# Mutating a nanobody against a GIY-YIG domain-containing protein

The surface this nanobody covers on its target, a GIY-YIG domain-containing protein, combines a strand of hydrophobic residues, a run of glutamates and a helical region near the C-terminus. Every complex here is a computer model, and the binding outcomes drawn from those models are predicted rather than measured.

Target sequence: MKEKQNVTYILQCSDGTLYTGWTNNLEKRLERHNAGQGAKYTRGRGPVKLMYMEEHETRQEAMQREAWIKKLTRKEKEALIHGQASVIK

Starting nanobody: QVQLQESGGGLVQPGGSLRLSCAASGRTSDIFAVSWFRQAPGKEREFVAVATLLGGGTFYADSVQGRFTVSRDDAKNTVYLQMNSLKPEDTAVYYCAIRRMRRGPYSPGYWGQGTQVTVSS

Here is the predicted structure of the unmutated complex.
Amino acid sequence: MKEKQNVTYILQCSDGTLYTGWTNNLEKRLERHNAGQGAKYTRGRGPVKLMYMEEHETRQEAMQREAWIKKLTRKEKEALIHGQASVIK
Amino acid sequence: QVQLQESGGGLVQPGGSLRLSCAASGRTSDIFAVSWFRQAPGKEREFVAVATLLGGGTFYADSVQGRFTVSRDDAKNTVYLQMNSLKPEDTAVYYCAIRRMRRGPYSPGYWGQGTQVTVSS
Repeated sequence: MKEKQNVTYILQCSDGTLYTGWTNNLEKRLERHNAGQGAKYTRGRGPVKLMYMEEHETRQEAMQREAWIKKLTRKEKEALIHGQASVIK
Repeated sequence: QVQLQESGGGLVQPGGSLRLSCAASGRTSDIFAVSWFRQAPGKEREFVAVATLLGGGTFYADSVQGRFTVSRDDAKNTVYLQMNSLKPEDTAVYYCAIRRMRRGPYSPGYWGQGTQVTVSS
């Protein structure tokens, strides 16, 4: 079992909106989002569901990927969620 | 390496129902999500539905929303696609695919040959 993570993720909030983040502990991060102690955006929009994740070797890679995903449109984020990576590089 | 086996396809009348299965074997411990795709003759493969195995997410293409439901049986490493209110336009070969927790190219590595669903009078 891997003890340390570098994960980029997308959540769907209770209002249907998508939130992108990164974390070194995905399970605890999801717990914090659902307890209203996550990001400012997700407070009051719980419960959240995990729609996408990517593990990376380094924190820098996870953060760079997060920044890239945050620039995507809603439709482009949905393509990642669908598993159609050939549509989005 | 993982092996995916689709099953449950068949011939059904409009308005009918089918349940497809996607059984996974081999390296399954790092699978994050299972997606369903379909391909009708002469068309590109299109997304149908996805279920995440961590975090409880599901998402559906607009064309099947409200008619199709994904579910899973973790003990059997199997994901299901329940298809209700089937229409002739749902006719296609249905494929499942996995997404692993690490980023990598989607490989149709082995999605199998798919399972045929035919909706016809």

Numbering is sequential along each chain. Mutations are always in the binder, and each trial is built on and compared with the running best, initially the starting design.

## Arg99Asn

What happens when a short amide replaces this CDR3 arginine? Predicted affinity falls sharply. Arg99 rests against target Tyr52 and hydrogen-bonds to the backbone of target Leu80. Asparagine may lack the reach for that arrangement, but the variant has no reliable pose to inspect.

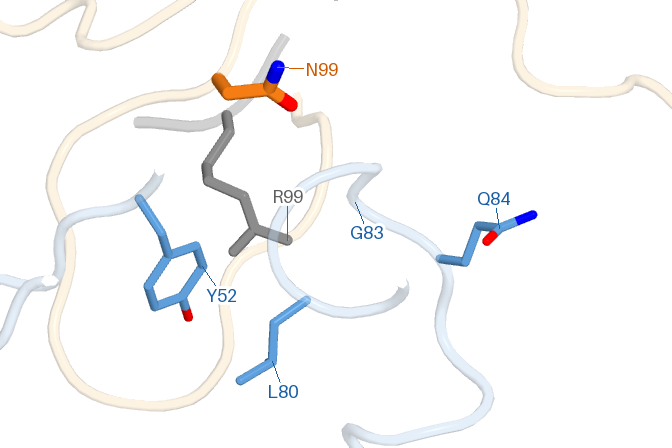
Arg99Asn near target Tyr52, Leu80, Gly83 and Gln84, with the old side chain gray, the new one orange and target residues blue. Dashes in these pictures mark polar contacts in a single prediction; the discussion ignores those that don't recur across predictions.

## Ser35Glu

How does an acid fare at this CDR1 position? Predicted binding is reduced. Serine hydrogen-bonds to the backbone of target His82, a residue that glutamate only grazes. Binder Phe37 also loses target Gln84, and gains elsewhere apparently do not compensate.

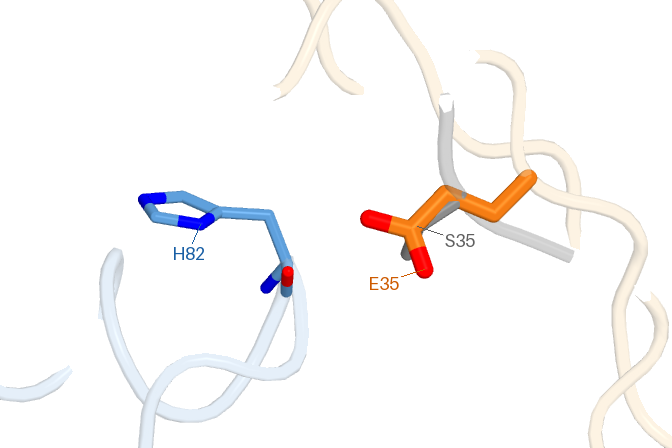
Ser35Glu beside target His82.

## Arg102Tyr

What does a ring do in place of this CDR3 charge? The variant is predicted to bind more weakly. Arginine forms a salt bridge with target Glu57, whereas neutral tyrosine merely brushes target Glu55. The lost charge pairing is a likely cause.

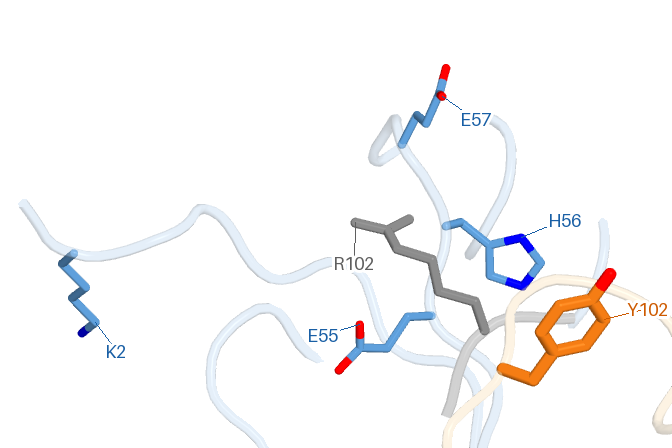
Arg102Tyr with target Lys2, Glu55, His56 and Glu57.

## Gly57His

What follows from giving this CDR2 glycine a side chain? Predicted affinity drops steeply. Gly57 lightly touches target Lys49, Leu50 and Met51, and the histidine variant cannot be placed confidently. The ring may crowd the strand or disturb a loop shape that needs glycine.

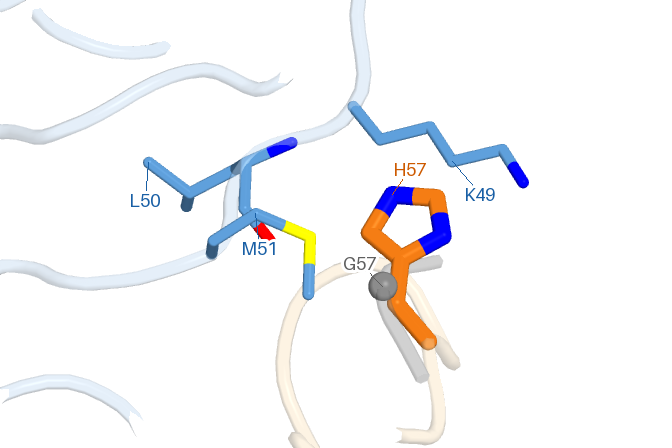
Gly57His beside target Lys49, Leu50 and Met51.

## Arg99Asn + Met101Asn

How do paired asparagines behave in CDR3? Predicted binding is greatly reduced, with no dependable pose. Met101 lies against target Met53 and Glu55 and pairs its backbone with that glutamate's. Arg99Asn alone already causes a large fall, so the effect of Met101Asn remains unknown.

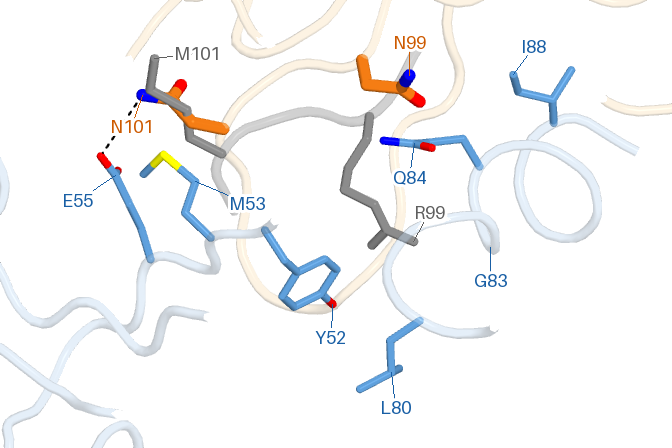
Arg99Asn + Met101Asn among target Tyr52, Met53, Glu55, Leu80, Gly83, Gln84 and Ile88.

## Ser35Arg

What about a positive charge at position 35? Predicted affinity falls. Arginine skims target His82 and Gly83 without serine's hydrogen bond, and binder Phe37 loses target Gln84. Since both charges fare worse, side-chain length may matter more than sign.

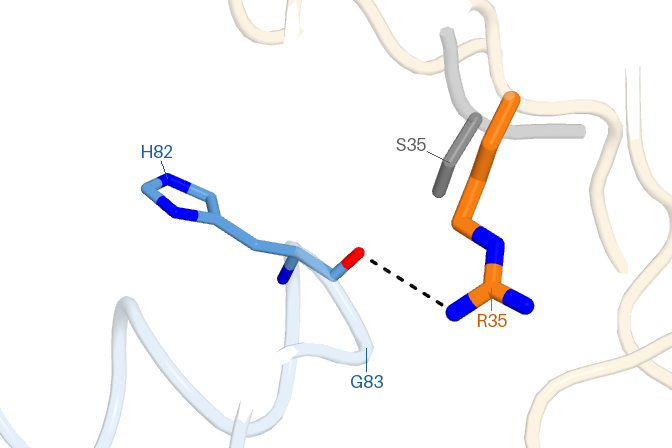
Ser35Arg beside target His82 and Gly83.

## Phe59Ile

How does a branched side chain compare with this CDR2 ring? Weaker binding is predicted. Phenylalanine covers target Glu78 and His82, while isoleucine contacts target Met51 and Ile81 instead. Binder Gly55 also loses its backbone bond to target Leu50. A broad, flat ring seems better suited to this helical surface.

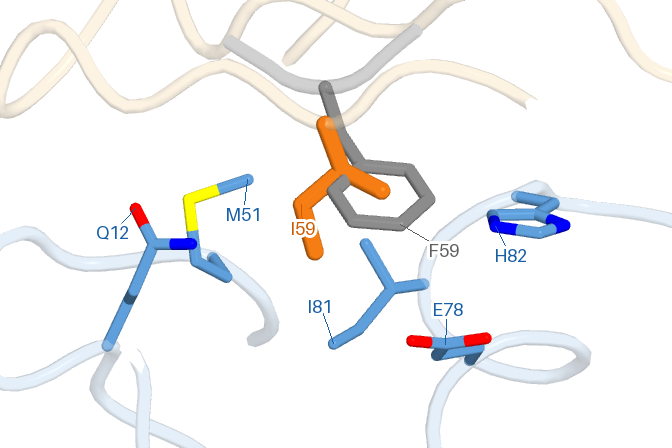
Phe59Ile with target Gln12, Met51, Glu78, Ile81 and His82.

## Val50Thr

What changes when a hydroxyl replaces a methyl in CDR2? Predicted binding is reduced. Valine just reaches target Ile81, but threonine holds no steady contact, and the hydrogen bonds from binder Ser35 and Gly55 disappear. Polarity may sit poorly beside that hydrophobic target residue.

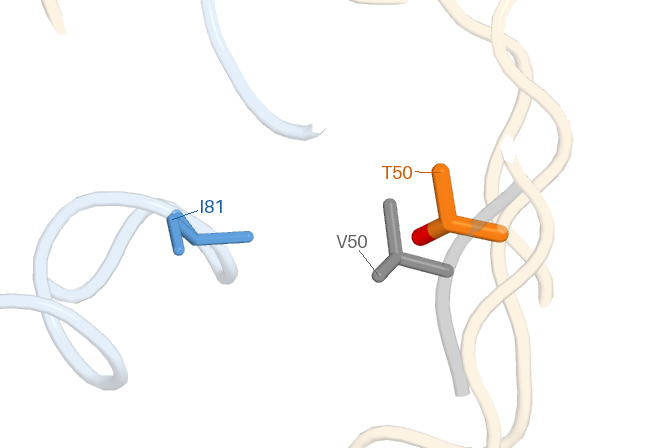
Val50Thr beside target Ile81.

## Tyr106Thr

What is the effect of trimming this CDR3 ring? Predicted binding is essentially unchanged. Tyrosine lies on target Gly83 and Ala85, while threonine makes no lasting contact, suggesting that this packing contributes little. The starting design remains the running best.

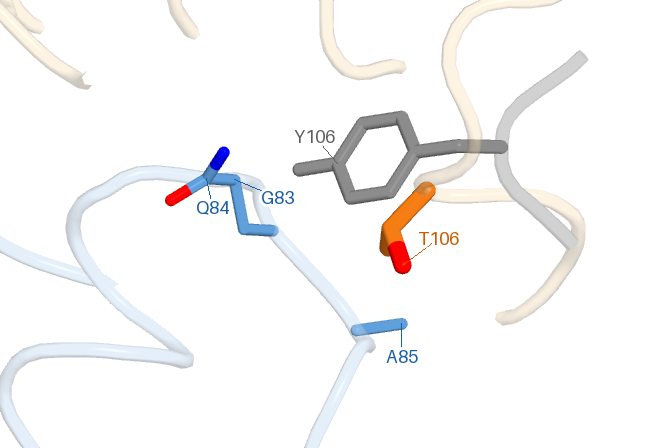
Tyr106Thr near target Gly83, Gln84 and Ala85.

## Arg99Leu + Arg102Trp

How does CDR3 respond to exchanging these arginines for hydrophobic residues? The variant is predicted to bind far more weakly, and its pose is uncertain. The new side chains cannot reproduce Arg99's hydrogen bond to target Leu80 or Arg102's salt bridge to target Glu57. Their separate effects are unresolved.

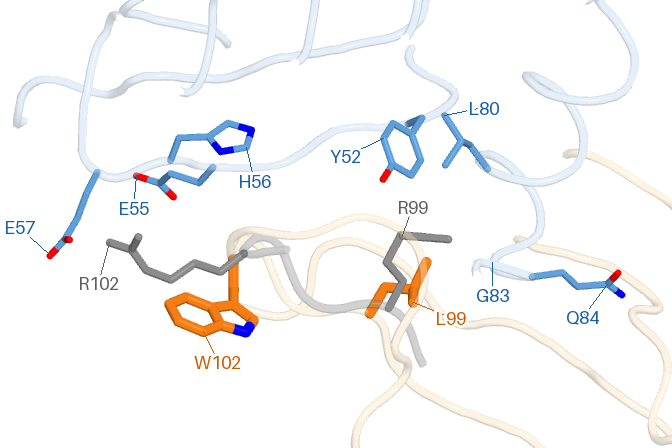
Arg99Leu + Arg102Trp with target Tyr52, Glu55, His56, Glu57, Leu80, Gly83 and Gln84.

## Phe32Glu

What does a carboxylate do in place of this CDR1 ring? Predicted affinity falls. Phenylalanine spreads across target Leu50, Met51, Tyr52 and Met53. Glutamate keeps only Met53, adding a hydrogen bond to its backbone, and binder Arg102 loses its salt bridge. The new bond probably cannot repay those losses.

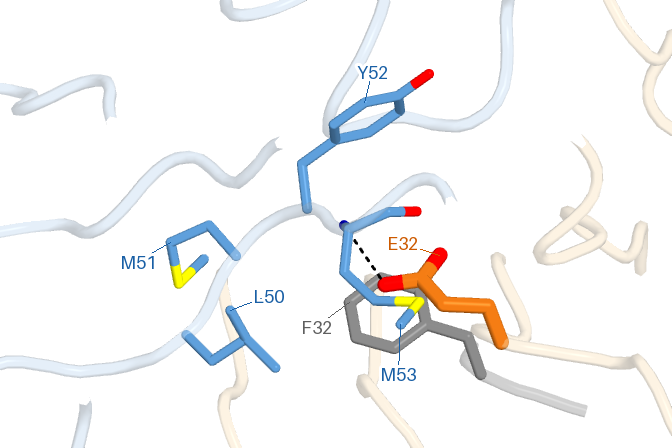
Phe32Glu against target Leu50, Met51, Tyr52 and Met53.

## Phe32Leu

And leucine at the same position? Predicted binding is much reduced, and no convincing pose emerges. Hydrophobicity alone seems unable to replace the ring's broad contact with the target strand, though the contacts do not explain why leucine fares worse than glutamate.

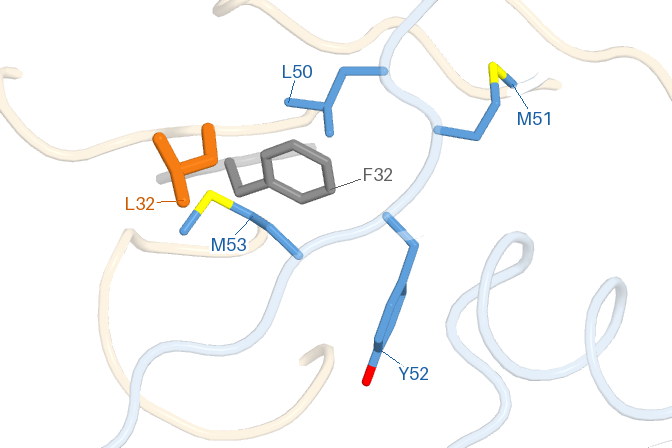
Phe32Leu against target Leu50, Met51, Tyr52 and Met53.

## Gly57Phe

How does a nonpolar ring fare at position 57? Predicted affinity falls a long way. As with histidine, glycine's light contact with the target strand gives way to an unresolved pose, consistent with a shortage of room or a need for backbone flexibility.

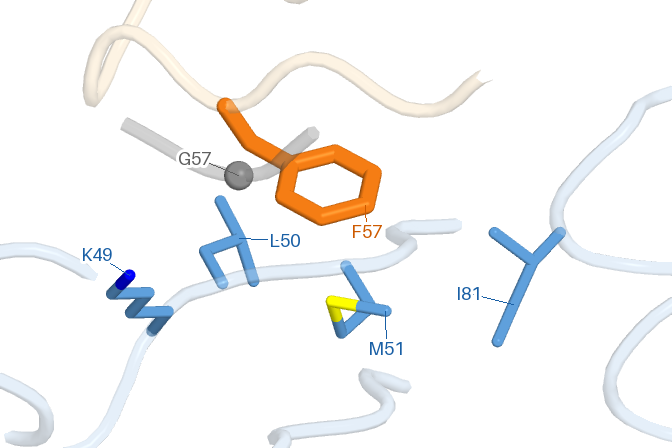
Gly57Phe near target Lys49, Leu50, Met51 and Ile81.

## Phe32Tyr + Met101Arg

What comes of adding a hydroxyl in CDR1 and a charge in CDR3? Predicted affinity rises, and both mutations enter the running best. Tyr32 retains target Tyr52 and Met53 but leaves Leu50 and Met51. Arg101 keeps methionine's packing and backbone bond while adding a salt bridge to target Glu55. That bridge plausibly helps, although neither mutation is tested alone.

Elsewhere, binder Leu54 moves from target Leu50 toward Leu26 and Glu27, and binder Ser35 loses its hydrogen bond.

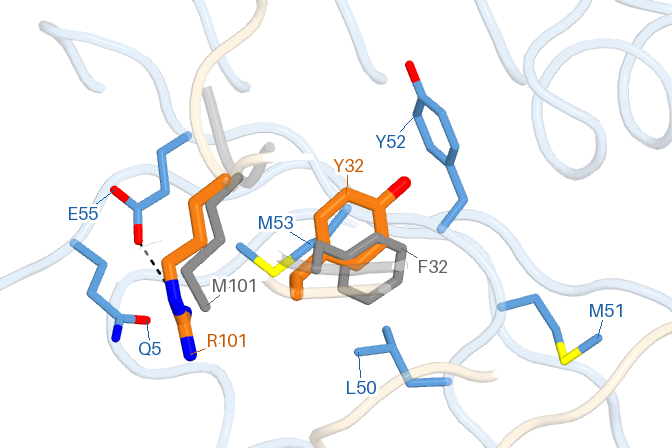
Phe32Tyr + Met101Arg with target Gln5, Leu50, Met51, Tyr52, Met53 and Glu55.

## Arg101Tyr

How does tyrosine compare with the new arginine? Predicted binding is reduced. The ring still touches target Met53, but the salt bridge and backbone bond to target Glu55 vanish. The pose shifts and binder Arg102 loses its bridge to target Glu57, suggesting that position 101 helps anchor the loop.

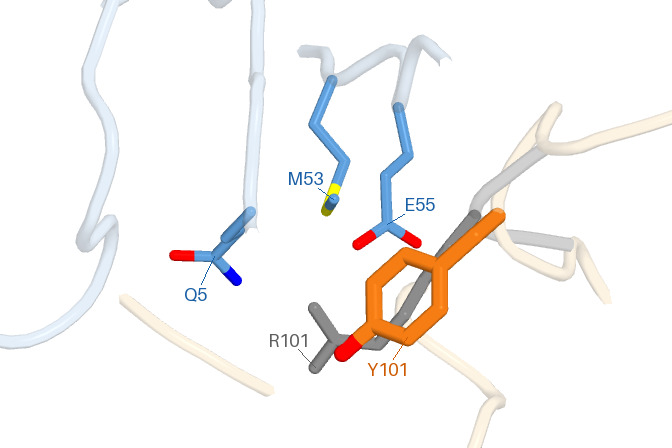
Arg101Tyr beside target Gln5, Met53 and Glu55.

## Tyr32Gln + Gly57Ala

What do an amide at 32 and a methyl at 57 do together? Far weaker binding is predicted, without a trustworthy pose. Glutamine removes the ring lying on target Tyr52 and Met53, while alanine adds bulk beside the target strand. Either or both could be responsible.

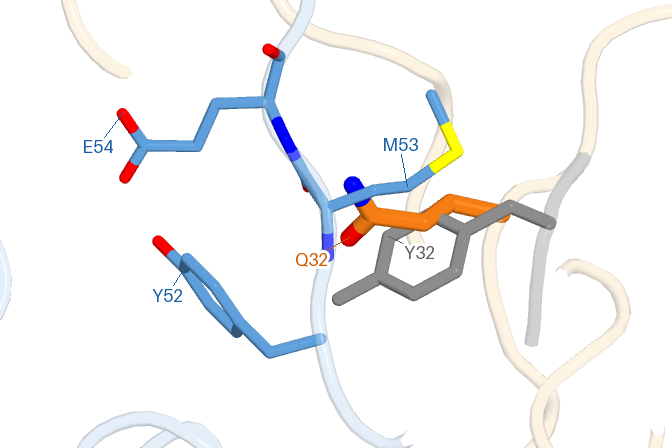
Tyr32Gln, with the variant laid onto the earlier design's pose, beside target Tyr52, Met53 and Glu54.

## Leu54Phe

What does a larger hydrophobic residue do here in CDR2? Predicted binding is improved, and Phe54 is carried forward. Leucine contacts target Leu26, Glu27 and Leu30, whereas phenylalanine spans target Leu26, Leu50 and Met53. Binder Gly55 regains its backbone bond to target Leu50. The ring appears to link the nonpolar surfaces of helix and strand.

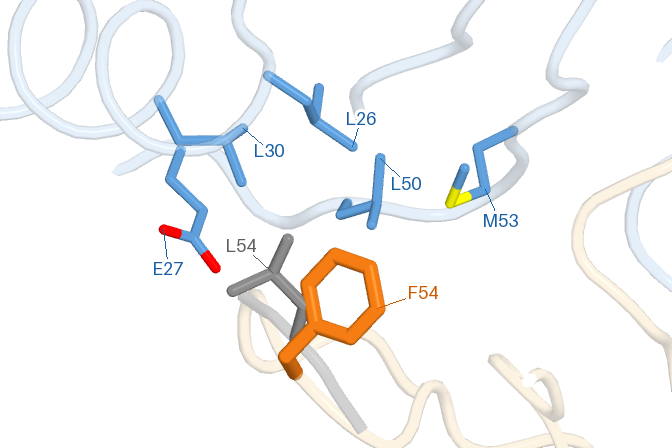
Leu54Phe among target Leu26, Glu27, Leu30, Leu50 and Met53.

## Arg101Asn

How does a neutral hydrogen-bonding residue perform at 101? Predicted affinity falls. Asparagine preserves the packing on target Met53 and Glu55 and the backbone bond, but an ordinary hydrogen bond replaces the salt bridge. With so much else retained, the charge itself probably matters.

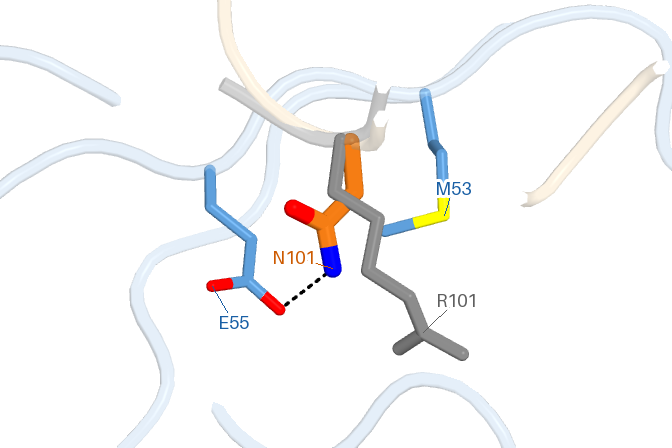
Arg101Asn beside target Met53 and Glu55.

## Arg99Asn

What does this mutation do in the current running best? The variant is predicted to bind more tightly, and Asn99 is kept. Arg99 by now packs only on target Gly83, without its original Tyr52 and Leu80 contacts. Asparagine retains Gly83 and adds a hydrogen bond to the backbone of target Gln84. Binder Phe37 gains target Ala85 and Ser86, and binder Val50 settles against target Ile81.

The reversal from the first trial suggests that the intervening mutations relieve arginine of its original role, letting a shorter residue fit.

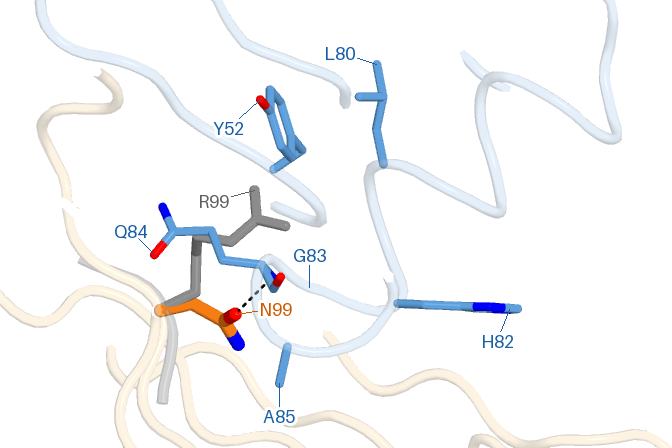
Arg99Asn with target Tyr52, Leu80, His82, Gly83, Gln84 and Ala85.

## The resulting design

The overall best carries Phe32Tyr + Leu54Phe + Arg99Asn + Met101Arg. Its interface is confidently modelled, and its predicted affinity is far above that of the start.

Final nanobody: QVQLQESGGGLVQPGGSLRLSCAASGRTSDIYAVSWFRQAPGKEREFVAVATLFGGGTFYADSVQGRFTVSRDDAKNTVYLQMNSLKPEDTAVYYCAINRRRRGPYSPGYWGQGTQVTVSS

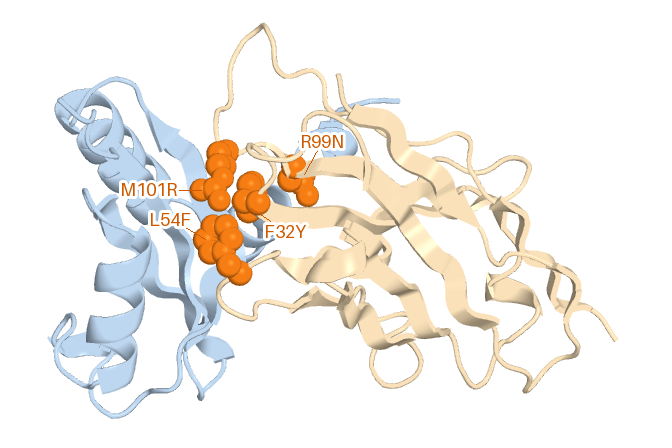
The whole final complex, with the target pale blue, the binder pale orange and the side chains that differ from the start as orange spheres.

## What this target wants from a binder

Along the target strand from Leu50 to Met53, the predictions favor aromatic rings at binder positions 32 and 54, alongside backbone hydrogen bonds from binder Thr52 and Gly55. At the acidic end they favor positive charge. Binder Arg101 pairs with target Glu55, arginine outperforms tyrosine at 102, and binder Arg103, never mutated, ends up paired with target Glu54.

Around target Glu78 to Gln84, the models prefer binder Phe59 for its broad ring, Val50 for nonpolar packing and Ser35 for a short-range backbone hydrogen bond, which is present again in the final design. Asn99 is favored only with the other retained mutations in place, while the ring at 106 seems dispensable in the starting design.

The predictions argue against bulk at binder position 57, long charged residues at 35, a polar residue at 50, and giving up the rings at 32 and 59 or the charges at 101 and 102.